# Substitutions in a nanobody directed at an SseB N-terminal domain protein

The target is the SseB protein N-terminal domain-containing protein from [Ruminococcus] lactaris.

Target sequence: MADYEKAVKEGRLTLPSSDQCSKIAATTFTDAPDGILEIVIPANIIFIEEGTFADLKDVEWYETEPDNPVYVSRDGVLFSEQETCLFAFPAGRTGIYPIPENVVRLAKDAFSESRLFKVIGMKERGMEQTDLPDTLVVE

Starting nanobody, numbered sequentially along the chain: QVQLVESGGGLVQPGRSLRLSCAASGYVSRGSEYAWYRQAPGKQRELVASIETPSSTNYADSVKGRFTISRDNGKNTVYLQMNSLKPEDTAVYYCNVNRGDYWGQGTQVTVSS

Folding the sequences together gives this model.
Amino acid sequence: MADYEKAVKEGRLTLPSSDQCSKIAATTFTDAPDGILEIVIPANIIFIEEGTFADLKDVEWYETEPDNPVYVSRDGVLFSEQETCLFAFPAGRTGIYPIPENVVRLAKDAFSESRLFKVIGMKERGMEQTDLPDTLVVE
Amino acid sequence: QVQLVESGGGLVQPGRSLRLSCAASGYVSRGSEYAWYRQAPGKQRELVASIETPSSTNYADSVKGRFTISRDNGKNTVYLQMNSLKPEDTAVYYCNVNRGDYWGQGTQVTVSS
Repeated sequence: MADYEKAVKEGRLTLPSSDQCSKIAATTFTDAPDGILEIVIPANIIFIEEGTFADLKDVEWYETEPDNPVYVSRDGVLFSEQETCLFAFPAGRTGIYPIPENVVRLAKDAFSESRLFKVIGMKERGMEQTDLPDTLVVE
Repeated sequence: QVQLVESGGGLVQPGRSLRLSCAASGYVSRGSEYAWYRQAPGKQRELVASIETPSSTNYADSVKGRFTISRDNGKNTVYLQMNSLKPEDTAVYYCNVNRGDYWGQGTQVTVSS
């Protein structure tokens, strides 16, 4: 289990880096408090269930250790499948986000609860996503 | 928990330049969006420029080509370089984080001969 007291104080939660933990279940954050602005994914985490981060409404940045074989962060957005899957968009981020050209799939709930004003490339590339916030302009 | 303090406003002649600064205190993550808004007397507050991580910028049509927003992550500061100022740019300019989460108190810019 993650240490939420430290994470709330610092605004940053680092997921476990133990050799004994390589997977993160979708229920991992069901009791997570508000105030977590950044999530750090260590290199040992090679599987995260899609939708795991959907309820983390305050997160503005996802970071990966550089040697993670599965996940990578680009400007705080989390990708998988050799950057062809946008795995999680940080829901607390505002502004306008152009989906990178190489992305062909959005993970389950990738934009759930997002405060983003506008996303570009979703509609024009036919990437189906349901349950988007009413406030999100989709192009 | 974030306080924003603007500076750099003043009275200038048309055609001149000003540089506004906004210093943030408190926890502003590298993923946060900074923006400048302005409000002239009797008018609604309007977006002037925004900058989001890493470096995407957006500008109101009335200021494109004349104004430049930038940020210094090391100083937790955002800037608005305002060139070729016009009387129509006269307003109180406000610094903002994350589309309304935090506002500064504003700095007056007056463009007049």

All structures and outcomes here are computational predictions, with no experimental test behind them.

## Ser29Asn and Asp101Asn

Each variant is compared with the reference, the best design so far, which at first is the starting nanobody. Here two binder residues become asparagine. Ser29, in CDR1, lies against the target's Glu60 and hydrogen-bonds to it, while Asp101, in CDR3, forms a salt bridge with the target's Arg115.

The variant ranks lower and is set aside. No reliable binding orientation emerges, so its contacts are unknown. The lost charge or the larger side chain beside Glu60 could be responsible.

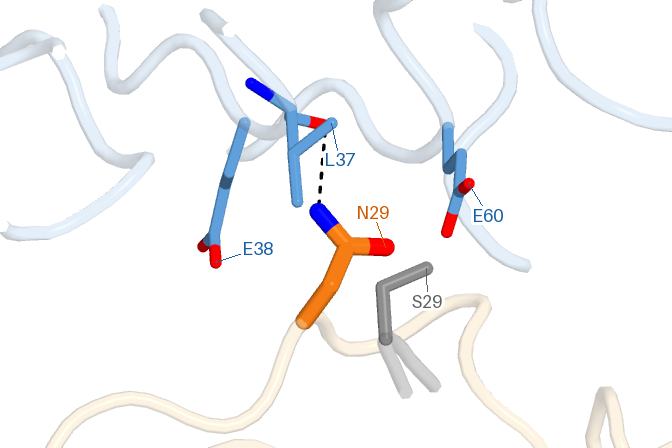
Ser29Asn beside target Leu37, Glu38 and Glu60, with the old side chain in gray, the new one in orange and target residues in blue. In every panel, a dashed line is a polar contact in that particular model; a bond that most other predictions lack is treated as absent in the text.

## Pro54Tyr and Asp101Glu

Pro54, in CDR2, rests against target Asp75 and is replaced by tyrosine. Asp101, the partner of target Arg115, is lengthened to glutamate.

This pair is predicted to diminish binding, and the nanobody's placement becomes uncertain. Glutamate keeps the charge but shifts it, while tyrosine adds bulk and removes proline's backbone constraint. Their effects cannot be separated.

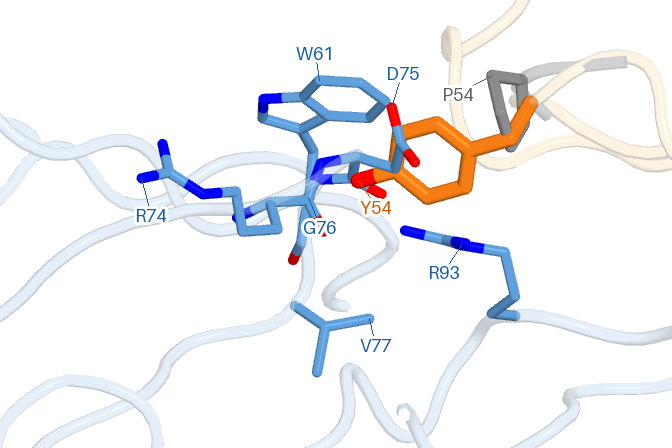
Pro54Tyr overlaid on the reference pose, near target Trp61, Asp75 and Arg93.

## Arg99Trp

Arg99, in CDR3, lies against target Thr94 and Phe117. Tryptophan replaces its flexible, charged side chain with a rigid aromatic one.

The result is a poorer predicted binder, with no dependable model of the complex. Arginine's reach or charge may matter more here than hydrophobic surface.

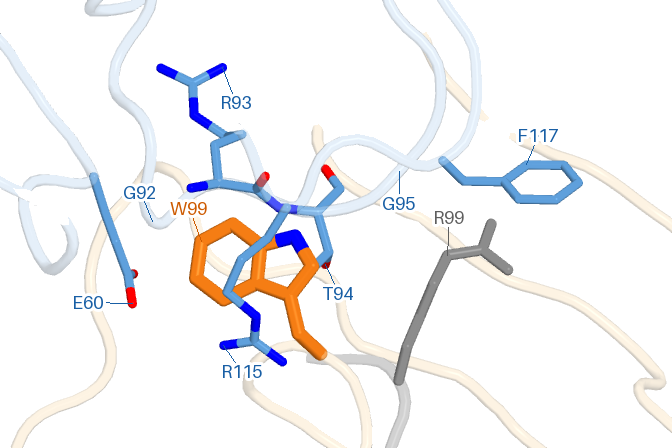
Arg99Trp overlaid on the reference pose, with target residues including Glu60, Thr94 and Phe117.

## Gly31Asp

Gly31, in CDR1, only grazes target Glu60, Trp61 and Arg93. Aspartate gives this position an acidic side chain.

The substitution is predicted to destabilize the complex, and the binding geometry is left unresolved. The loop may need glycine's small size or backbone freedom, and a negative charge near Glu60 could add to the cost.

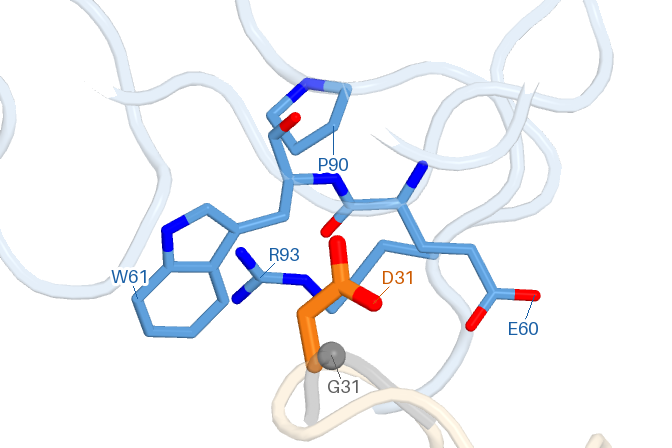
Gly31Asp overlaid on the reference pose, near target Glu60, Trp61 and Arg93.

## Arg30Asn

Arg30, in CDR1, forms salt bridges with target Glu38 and Glu63 and lies against Trp61, although it also approaches the like charge of target Arg12. Asparagine is shorter and neutral.

This variant ranks below the reference and has no trustworthy docked position. Attraction to the glutamates probably outweighs any repulsion from Arg12.

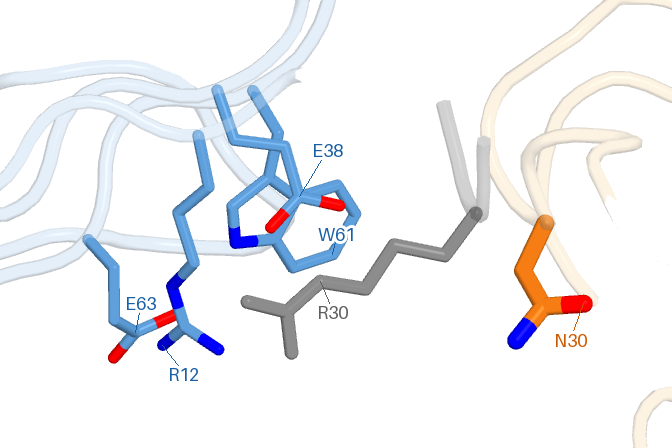
Arg30Asn overlaid on the reference pose, among target Arg12, Glu38, Trp61 and Glu63.

## Arg30Tyr

The same arginine, which spans target Glu38, Trp61 and Glu63, now becomes tyrosine. An aromatic ring could in principle stack on the tryptophan.

The change is predicted to be damaging, and the nanobody's orientation is again doubtful. Size and a hydroxyl group apparently cannot replace a positive charge on this acidic patch.

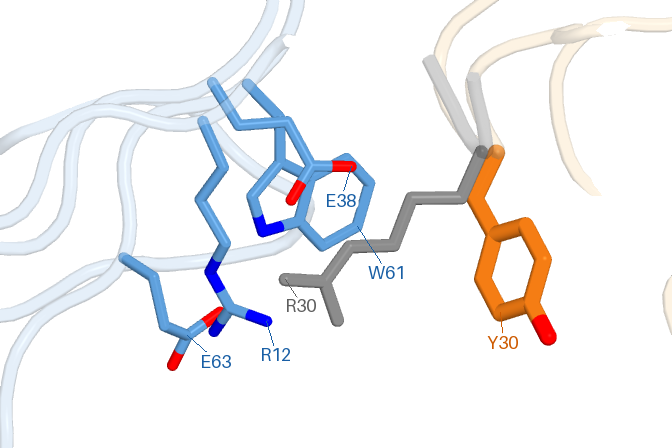
Arg30Tyr overlaid on the reference pose, among target Arg12, Glu38, Trp61 and Glu63.

## Gly31Ala

Alanine adds just a methyl group to binder Gly31, which sits at the fringe of target Glu60, Trp61 and Arg93.

Predicted binding diminishes, and no clear pose remains. Since alanine is neutral, charge alone cannot explain the position's sensitivity. Limited room or a backbone conformation that favors glycine would account for both aspartate and alanine.

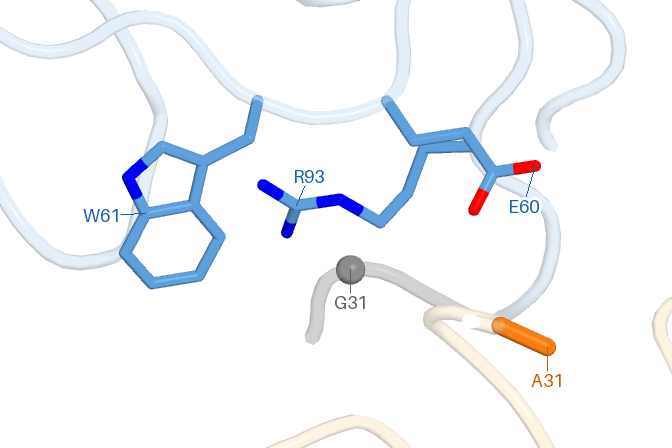
Gly31Ala overlaid on the reference pose, near target Glu60, Trp61 and Arg93.

## Asp101Trp

Binder Asp101, paired with target Arg115, is now changed on its own, to tryptophan.

The variant is a poorer predicted binder, and its interface cannot be read reliably. Tryptophan cannot form the salt bridge, but its bulk may also disturb CDR3, so the result does not show that the bridge is essential.

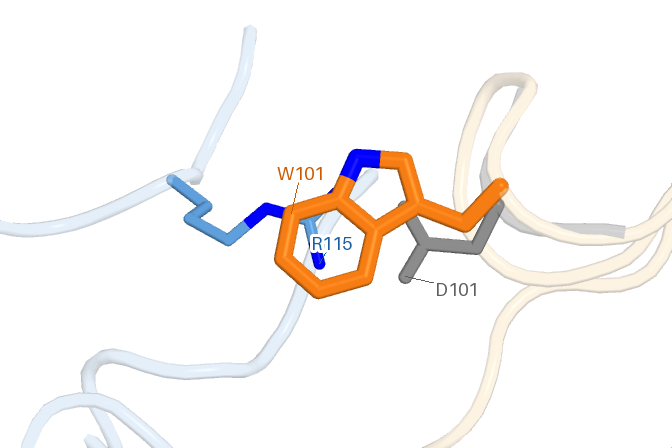
Asp101Trp overlaid on the reference pose, beside target Arg115.

## Glu52Val and Asn98Leu

Two polar binder residues become hydrophobic. Glu52, in CDR2, touches target Gly95 and hydrogen-bonds to the backbone of Ile96. Asn98, in CDR3, hydrogen-bonds to target Glu60 and makes a backbone hydrogen bond with Arg115.

Together they are predicted to boost binding greatly, and this variant becomes the reference.

Val52 now rests on target Arg93, and Leu98 on target Thr94. Binder Arg99 leaves Thr94 to lie against target Leu37 and form a salt bridge with Glu60, while binder Asp101 loses its bridge to Arg115. The gain may come from nonpolar contact with the Arg93–Thr94 loop, from the repositioned Arg99, or from both. Neither substitution can be credited alone.

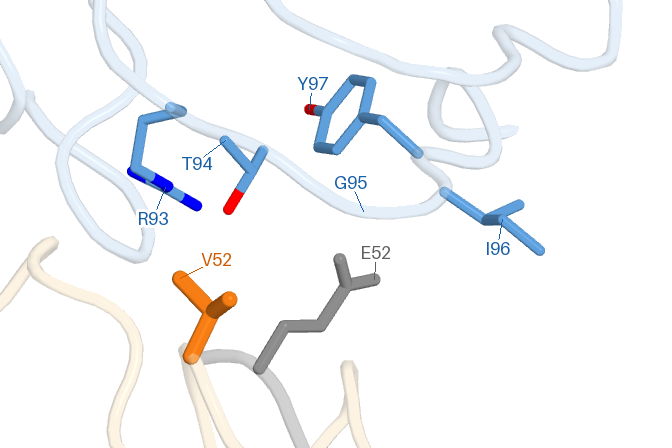
Glu52Val beside the target segment from Arg93 to Tyr97.

## Arg30Leu and Gly31Val

Both substitutions fall in CDR1. Arg30 is paired with target Glu38 and Glu63, and Gly31 makes only glancing contact around target Trp61.

The variant ranks far lower, with no credible arrangement of the complex. It both removes the positive charge and adds a side chain in place of glycine, and the earlier single substitutions suggest that either could be costly.

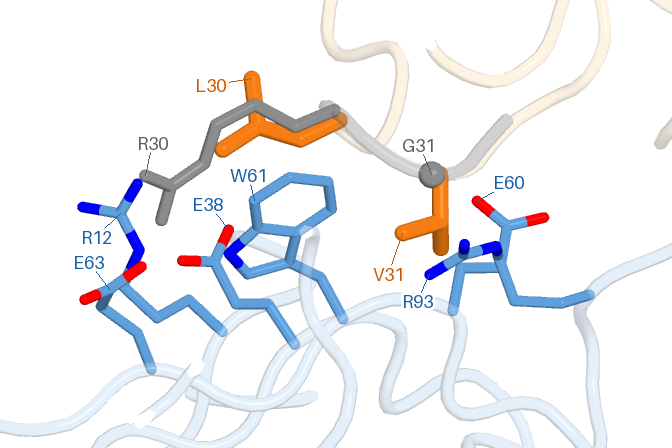
Arg30Leu and Gly31Val overlaid on the reference pose, with target residues including Glu38, Glu60, Trp61 and Glu63.

## Ser56Asp and Leu98Pro

Ser56, in CDR2, just brushes target Ile96 and becomes aspartate. Leu98, which rests on target Thr94, becomes proline.

The combination is predicted to be advantageous, and both substitutions pass into the new reference.

Asp56 hydrogen-bonds to the backbone of target Ile96, whereas Pro98 has no consistent contact with the target. In CDR1, Tyr27 gives up a hydrogen bond to target Glu38, settles against Gly35 and bonds to its backbone, and binder Ser29 gains contact with target Leu37. Aspartate is a good acceptor for a backbone amide, and proline may stiffen CDR3, but their separate shares are unknown. Leucine's contact with Thr94 appears dispensable.

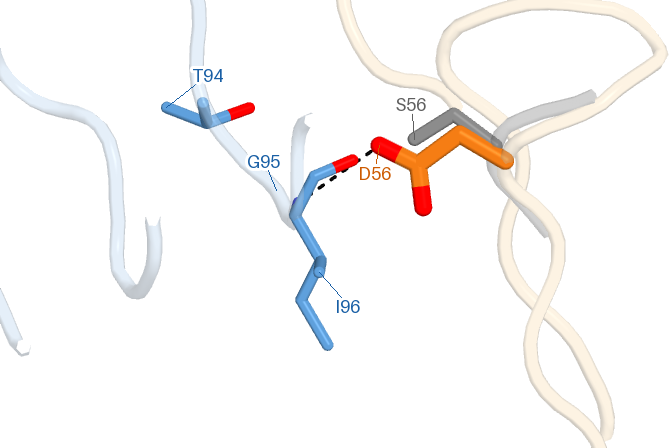
Ser56Asp beside target Thr94, Gly95 and Ile96.

## Arg99Leu

In the current reference, binder Arg99 lies against target Leu37 and Glu60 and forms a salt bridge with the latter. Leucine offers a purely nonpolar side chain.

This substitution is predicted to destabilize the complex severely, and no well-defined pose survives. Leucine might suit Leu37, but it cannot pair with Glu60. As with tryptophan, the loss of a long, positively charged side chain is the likely cause.

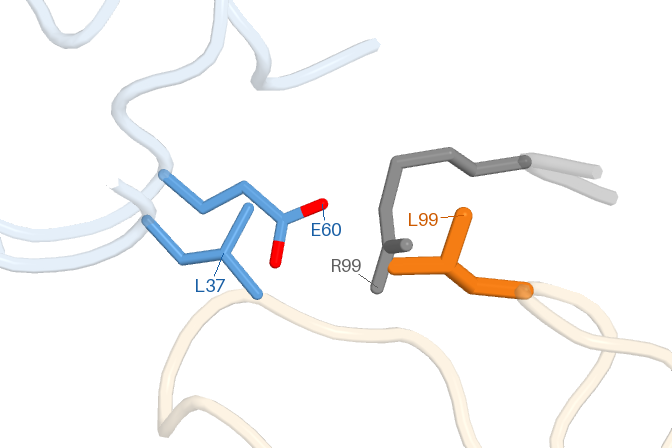
Arg99Leu beside target Leu37 and Glu60.

## Arg30Ile and Ser32Lys

Binder Arg30 holds its salt bridges to target Glu38 and Glu63, lies against Trp61 and now also makes a backbone hydrogen bond with Glu38. Ser32, also in CDR1, hydrogen-bonds to target Glu60 through both side-chain and backbone contacts. They become isoleucine and lysine, respectively.

The variant is a much poorer predicted binder, and its position on the target is uncertain. A positive charge at position 32 does not rescue the loss of Arg30. Lysine may also be too long for serine's close bonding, though it is not tested alone.

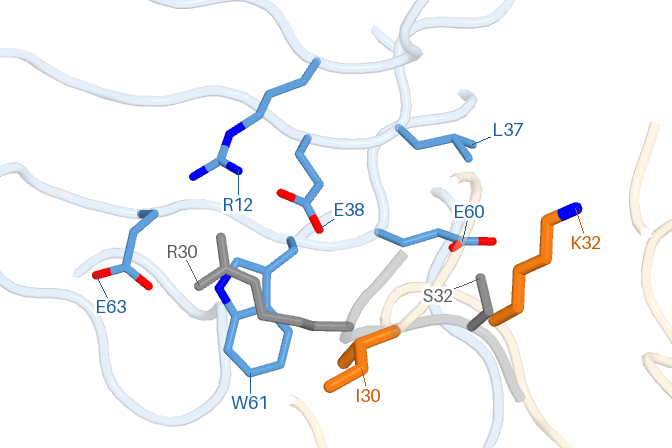
Arg30Ile and Ser32Lys overlaid on the reference pose, with target residues including Glu38, Glu60, Trp61 and Glu63.

## Val52Glu

Binder Val52, which rests on target Arg93, reverts to the starting glutamate.

The reversion ranks lower, so valine stays. Glu52 touches target Thr94, forms no salt bridge with Arg93 and does not recover its original bond to Ile96. In CDR1, Ser29 loses contact with target Glu38 and Arg30 loses its backbone hydrogen bond to that residue, while Tyr27 gains contact with target Gly11.

This single change supports a contribution from valine itself. A compact nonpolar group probably fits against Arg93 better and helps to seat the rest of the interface.

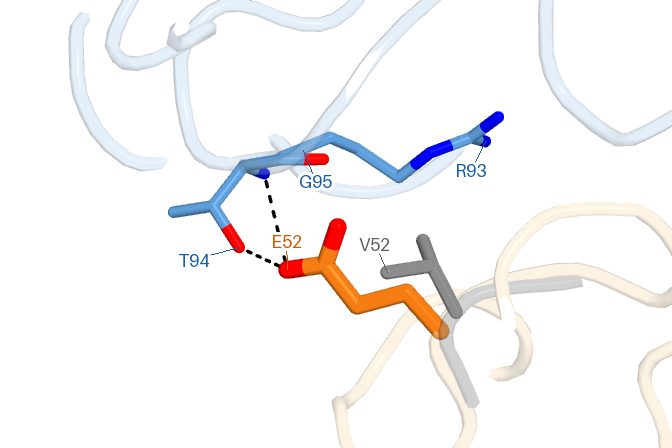
Val52Glu beside target Arg93, Thr94 and Gly95.

## Thr53Ile

Thr53, in CDR2, lay against target Trp61 in the starting design but now only skims target Asp75 and Arg93. Isoleucine keeps its branched shape, drops the hydroxyl group and extends farther.

The substitution is predicted to stabilize the complex and is retained. Ile53 packs against target Asp75, suggesting that the extra length fills space that threonine leaves open.

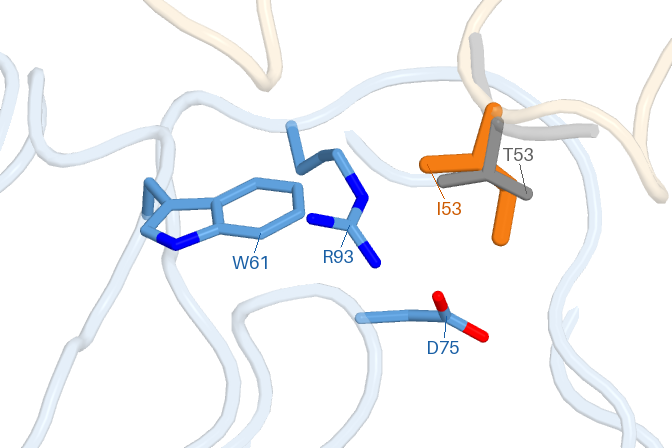
Thr53Ile among target Trp61, Asp75 and Arg93.

## The resulting design

The best design overall carries Glu52Val, Thr53Ile, Ser56Asp and Asn98Pro, the last reached by way of leucine. It ranks far above the starting nanobody, and its interface is predicted with confidence.

Final sequence: QVQLVESGGGLVQPGRSLRLSCAASGYVSRGSEYAWYRQAPGKQRELVASIVIPSDTNYADSVKGRFTISRDNGKNTVYLQMNSLKPEDTAVYYCNVPRGDYWGQGTQVTVSS

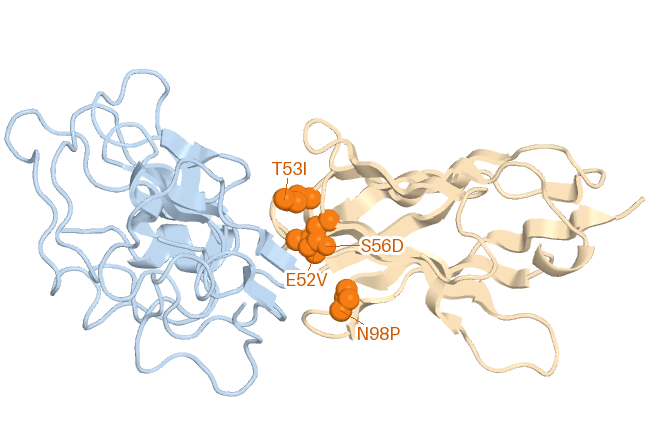
The whole final complex, with the target in pale blue, the binder in pale orange and the side chains that differ from the start as orange spheres.

## What this target asks of a binder

The predictions favor positive charge against the target's acidic residues: binder Arg30 for Glu38 and Glu63, and binder Arg99 for Glu60. Around these anchors, the modelled interface uses small hydroxyl side chains, Ser29 and Ser32, to bond to target Glu60. Binder Tyr27 covers target Gly35 and Leu37, and binder Glu33 bonds to target Thr94, although neither is varied here.

In CDR2, the predictions favor branched nonpolar side chains, with Val52 against target Arg93 and Ile53 against target Asp75. Binder Asp56, bonded to the backbone of target Ile96, and Pro98 in CDR3 are supported only as a pair.

The changes predicted to be worth avoiding are neutral replacements for either anchoring arginine, a side chain in place of Gly31 and a return to glutamate at position 52. Tryptophan at position 101 is also disfavored in the starting design, yet the higher-ranked designs do without that position's salt bridge to target Arg115.